Much of this site is hydrocarbon and aromatic rings, with acidic and other polar groups scattered among them. A binder has to cover the oily surface without leaving those polar groups buried and unpaired. The target is a STAS/SEC14 domain-containing protein from an unclassified Pelagibacterium, and the binder is a 63-residue minibinder that meets it with an N-terminal loop and two helices.

Target sequence: MLEFSQVRGNVAVVKASGQITGDDIDRIVADTESLLSEYEEIGLVADMTGLESMTAEAIAKDFASQFKFLGDWKRFPKAAVIAEPGWFEGLARTMGAILPQIEVRTFAPEEREQALEFASGVKADRIKG

Starting binder: QPVPMNIFAAIEVYAVYRSAKKLLKELLGDELSDEEISERALEVAAEVYEDHAKILREYLENQ

Backbone model:
């Protein structure tokens, strides 16, 4: 399950719980596109503390969304992930010491308020009138 | 030009890691330690990330 909650105009939390499905991805993509149609910059928090799995269909749709939003990279200047500590460092060690450049800031489960504060630091400018 | 990990990529990679970890515990939990299971789950996630990053990188280079 992915739940999208708009904290304010251009700041949202995506909360993962249990299994992420293809329908979950479809909804989050639509919600994200709606925000991008209204605002120049988007603040996002991905709260993944309740995430347990992701279906193959969801993986494929999420990869398509990475491709879809590739040109909009700089419109997500304050993106936060809340997940188990050290997951990114563990991934990087497995990849042979070459760290992927991460455009998101990672936060521990107890740092939820800090993640929200970070993501809220985006400009509230609307896309042209 | 490197393709940085964005929030959607981070969600996917972490979710693949969690999915693989759950499956490996169910299938091999009596044969492997928790650390070995986690390491193998990270290997699956890293492979998915690398394959997807290669595709995205090739797309950017052809623009």

Every structure and outcome here is a computed prediction, not a laboratory measurement. Each step makes substitutions in the template, meaning the best binder so far.

What does A15→G do in helix 1? It is predicted to improve binding, and it enters the template. Alanine rests against the target's M54, whereas glycine only grazes L51 and M54. Removing the methyl group may let the helix settle more comfortably, but the contacts show no clear gain.

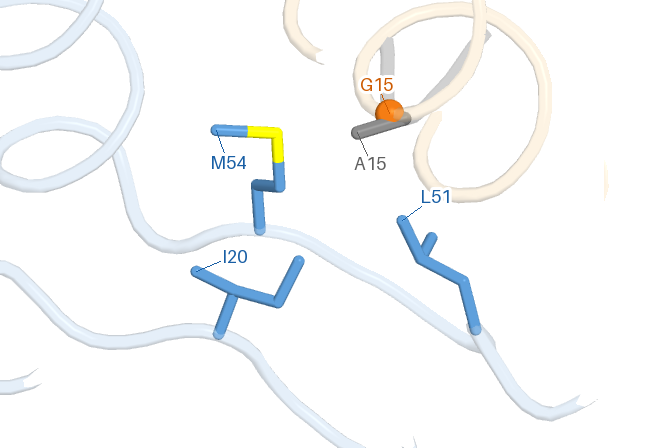
A15→G beside target I20, L51 and M54, with the old side chain gray, the new one orange and target residues blue. Throughout, dashed lines are the polar contacts of just the one model drawn; the discussion ignores those that don't recur across predictions.

How does R18→Q, one turn along, fare? Predicted binding is about unchanged, so the template stays. Arginine forms a salt bridge with target E84 and a hydrogen bond to the backbone of L51. Glutamine still touches L51 and hydrogen-bonds to E84, which suggests that a neutral polar group can stand in for the charge.

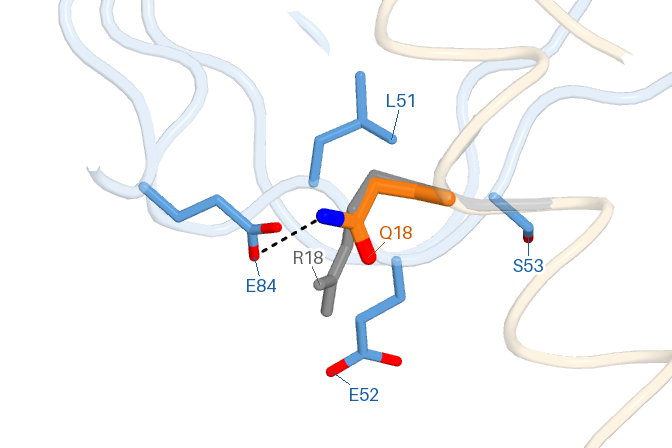
R18→Q near target L51, E52, S53 and E84.

What comes of P4→A/A10→R/L56→M? The predicted effect is neutral, and none is kept. In helix 1, arginine reaches target V81, F88 and V104 and hydrogen-bonds to T106, where alanine made only glancing contact. The binder's A4 meets target W73, and its M56 trades target F63 for L70. Added contacts need not add up to a better design.

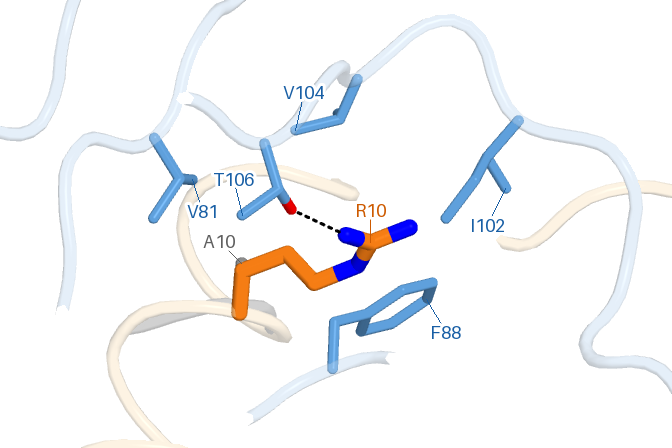
A10→R among target V81, F88, V104 and T106.

And I7→V/Y14→L/E43→Q? These leave predicted binding much as it was and are set aside. Valine retains target L44 but loses A46 and A79. Leucine keeps target M48, A83 and W87 without tyrosine's hydrogen bond to E84, so that bond appears dispensable. Position 43 touches target T94 either way.

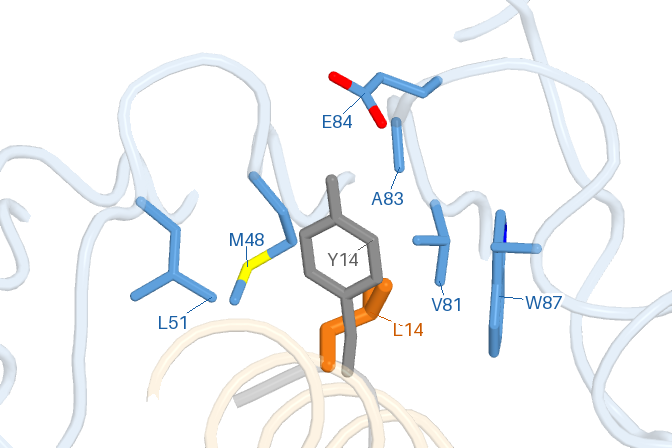
Y14→L with target M48, L51, A83, E84 and W87.

What happens with V3→P/S19→T/L60→A? The set is predicted to boost binding and is carried forward. Threonine preserves serine's contact with target S53 and its hydrogen bond to the M54 backbone, while alanine still reaches target L70. Proline has no steady partner at this stage, though it may stiffen the loop, where the binder's P4 gains target E103. No single substitution can take the credit.

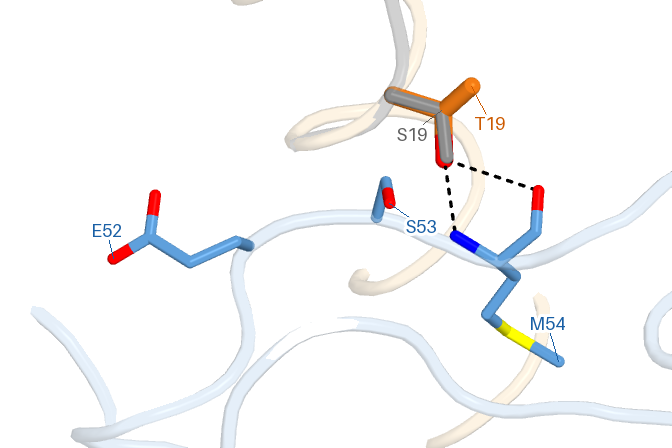
S19→T beside target E52, S53 and M54.

How does the template respond to M5→E/I11→Y/A46→M? Binding is predicted to diminish sharply, so the set is dropped. Glutamate gives up the loop methionine's packing against target F88 and I102, bringing a charge near oily residues. Tyrosine extends to target L2 and I20, perhaps crowding helix 1, since the binder's I7 and F8 both lose contacts. Methionine at 46 finds no lasting partner.

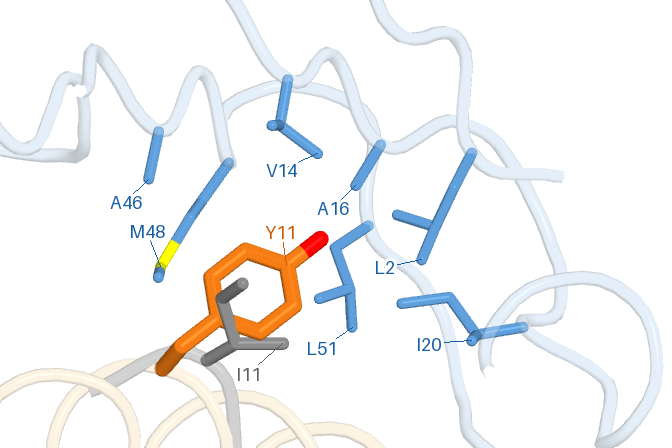
I11→Y among target L2, I20, A46 and M48.

What about R18→K/S38→I/E50→M? The predicted effect is positive, and all three join the template. Lysine keeps the hydrogen bond to the target's L51 backbone but lacks the E84 salt bridge, and position 38 makes no regular contact. In helix 2, methionine lies against target L99 and P100, where glutamate touched M95, and the binder's Y49 gains a hydrogen bond to the P100 backbone. An uncharged side chain plausibly suits this nonpolar loop, although its share is not isolated.

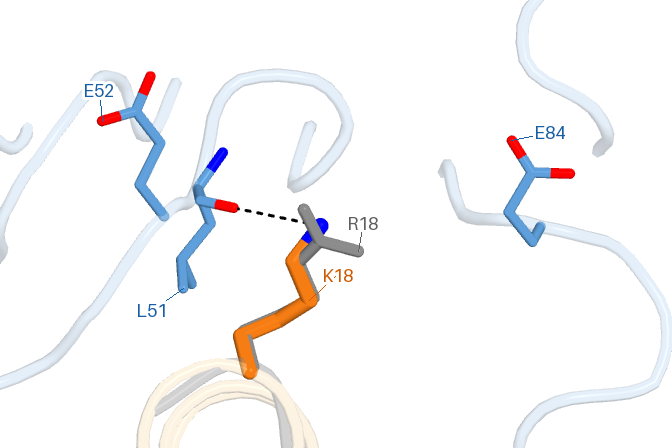
R18→K near target L51, E52 and E84.

Where does T19→S/D51→R/R57→Q lead? It is predicted to impair binding and is not adopted. Serine makes the same contacts with target S53 and M54 as threonine, and positions 51 and 57 engage the target neither before nor after. The contacts do not explain the loss.

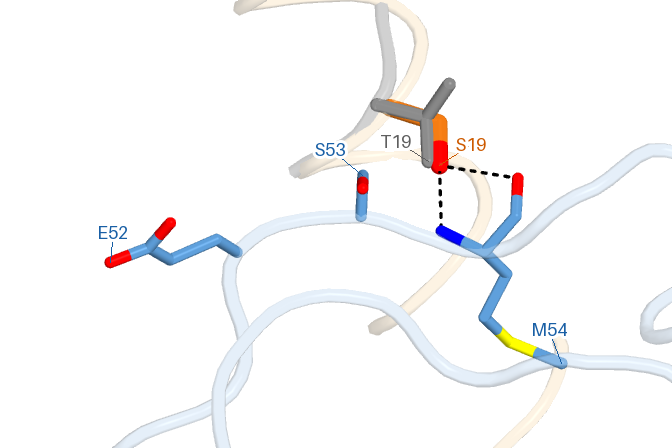
T19→S beside target E52, S53 and M54.

What is the effect of I7→Y/F8→Y/A46→W? It is strongly negative in the prediction, and the template holds. Position 7 loses target A79 and V104 and now carries a hydroxyl toward hydrophobic strands. Position 8 hydrogen-bonds to target T32 and gains D62, S65 and Q66, while tryptophan adds target L99. The larger side chains may force the binder out of its fit despite touching more residues.

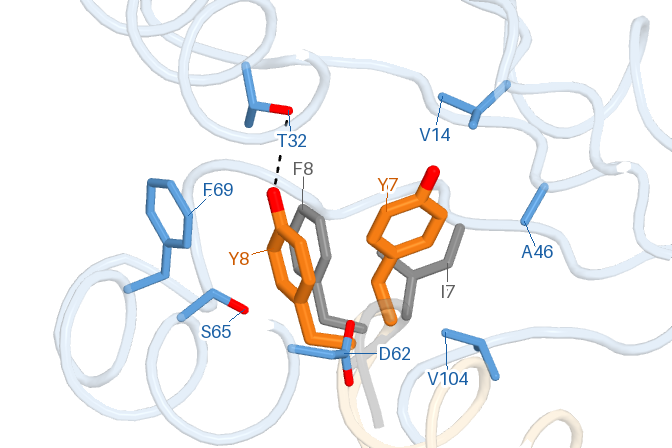
F8→Y and I7→Y with target T32, A46, D62, F69 and V104.

How do F8→H/Y14→R/A46→N compare? They are predicted to impair binding severely and are discarded. Histidine leaves phenylalanine's partners, target T32 and F69, to hydrogen-bond with D62 and S65. Arginine gains a salt bridge to target E84 but loses W87, and asparagine loses target L91. The new polar bonds probably fail to repay the hydrophobic packing given up.

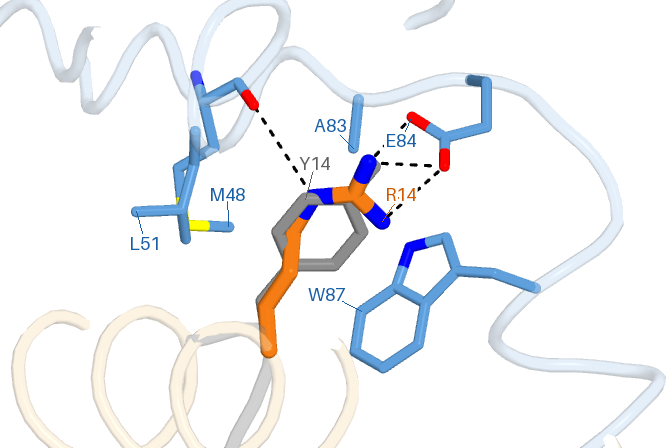
Y14→R among target M48, L51, A83, E84 and W87.

What follows from K18→H/A46→N/L56→D? Predicted binding diminishes greatly, so nothing is kept. In helix 2, leucine lies against target F63, Q66 and F67, but aspartate only brushes the latter two. A carboxylate is costly to strip of water and is likely a poor match for those rings. Histidine also loses the hydrogen bond to target L51, and asparagine again loses target L91, so the blame may be shared.

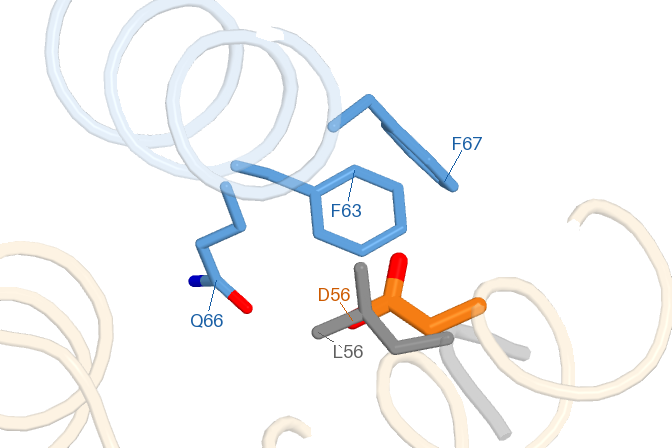
L56→D facing target F63, Q66 and F67.

What if the substitutions are A9→L/Y14→V/L56→I? The predicted effect is strongly negative, leaving the template as it is. Valine keeps target M48 and W87 but loses L51 and A83. Leucine at 9 presses on target Q66, which alanine scarcely reached, and isoleucine keeps the partners of position 56. Crowding could contribute, as could branching at the β-carbon, which makes valine and isoleucine less at home in helices than leucine.

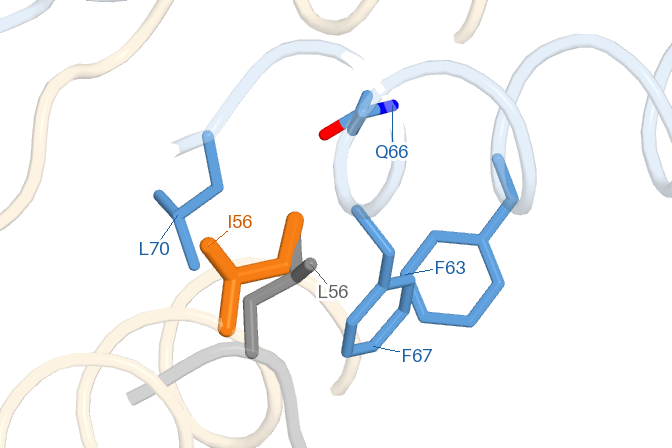
L56→I with target F63, Q66, F67 and L70.

How does H52→Y alone play out in helix 2? It is predicted to diminish binding greatly, and histidine stays. Both rings touch target F63, and tyrosine adds Q66. Farther off, the binder's M5 loses its backbone hydrogen bond with target Q101, and its I7 loses target V104. This suggests that the larger ring shifts the binder as a whole.

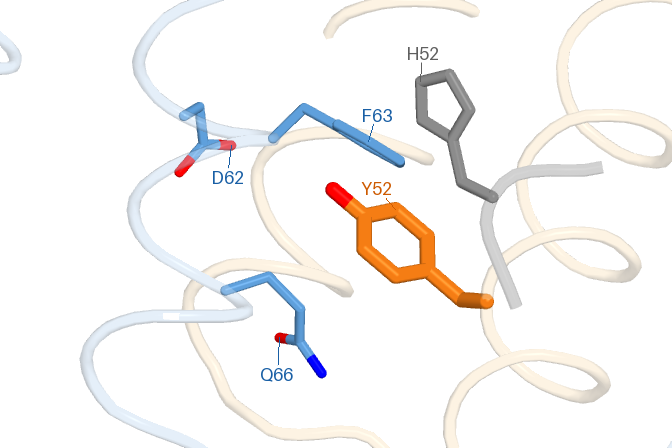
H52→Y near target D62, F63 and Q66.

What does the charge reversal E12→K do in helix 1? A large impairment of binding is predicted, so it is rejected. Glutamate touches target I59 and hydrogen-bonds to Q66, despite lying near the negative D62. Lysine contacts target I59, D62 and F63 but forms no salt bridge and loses the Q66 bond, while the binder's L56 comes away from target F63 and F67. Accepting that hydrogen bond may matter more than relieving the repulsion.

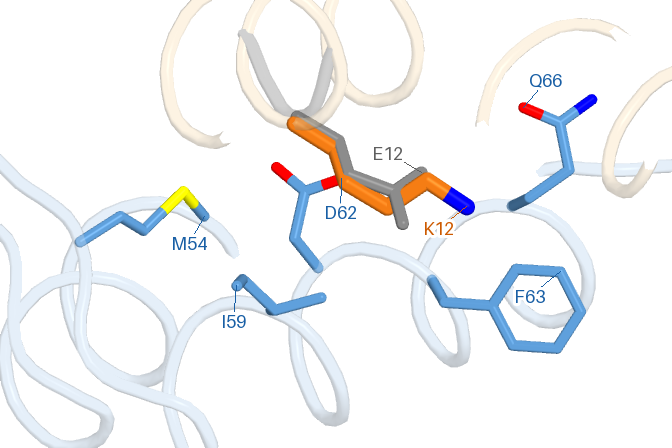
E12→K among target I59, D62, F63 and Q66.

And E12→M/T19→S/E47→D? The predicted effect is negative, and the template is retained. Methionine touches the same target residues as lysine and likewise lacks the bond to Q66, which fits a role for that bond. However, serine at 19 also featured in an earlier setback, and aspartate loses a faint contact with target M95, so the cause remains uncertain.

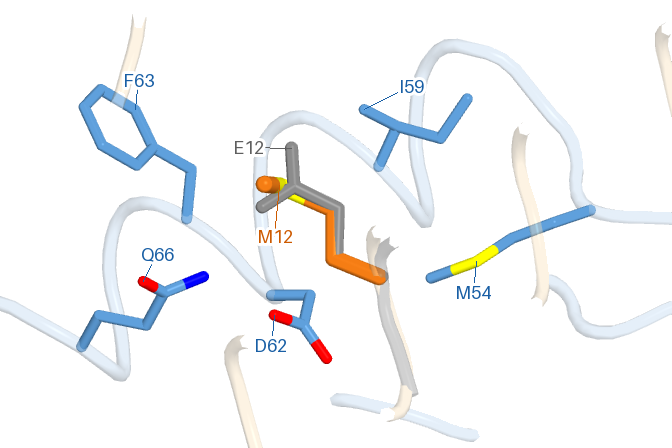
E12→M among target I59, D62, F63 and Q66.

What do A45→I/L56→I/A60→Y bring to helix 2? They are predicted to impair binding heavily and are left out. Isoleucine at 45 meets target L91 more fully, position 56 keeps its partners, and tyrosine loses alanine's light touch on target L70. The binder's M5 also loses its backbone bond with target E103, hinting at displacement. L56→I appears in two large losses, but never alone.

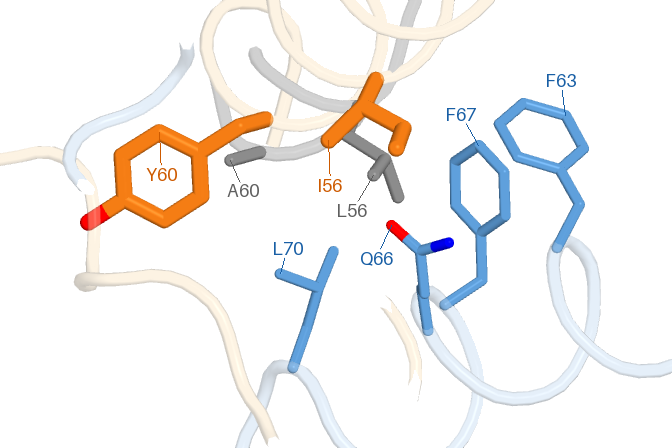
L56→I and A60→Y with target F63, Q66, F67 and L70.

The best design overall carries V3→P/A15→G/R18→K/S19→T/S38→I/E50→M/L60→A. It is predicted to bind far better than the starting binder, and its interface is modelled with confidence.

Final binder: QPPPMNIFAAIEVYGVYKTAKKLLKELLGDELSDEEIIERALEVAAEVYMDHAKILREYAENQ

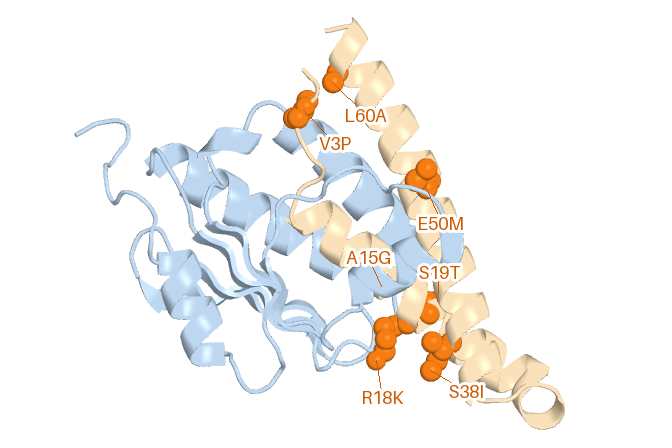
The whole final complex, with the target pale blue, the binder pale orange and side chains that differ from the start as orange spheres.

The predictions favor a binder with closely fitted hydrophobic side chains. On helix 1, I7 and I11 supply aliphatic groups for the target's strands, F8 sets a nonpolar ring against target T32 and F69, and position 14 suits a sizeable hydrophobe, tyrosine or apparently leucine, against target M48, A83 and W87. Glycine is favored over alanine at 15, the only gain traced to a single substitution. On helix 2, the favored arrangement has a small A46 against target L91 and M95, Y49 and M50 over target L99 and P100, and H52 and L56 along the target helix bearing F63.

The favored polar contacts are few and specific: the binder's M5 backbone with target Q101 and E103, its E12 with target Q66, and its K18 and T19 with the target backbone at L51 and M54. A salt bridge to target E84 appears optional. The predictions argue most directly against lysine at 12 and tyrosine at 52. With less certainty, because the substitutions came in groups, they also disfavor extra bulk at binder positions 7, 11 and 46, more polar side chains at 8, 14 and 46, and aspartate or isoleucine at 56.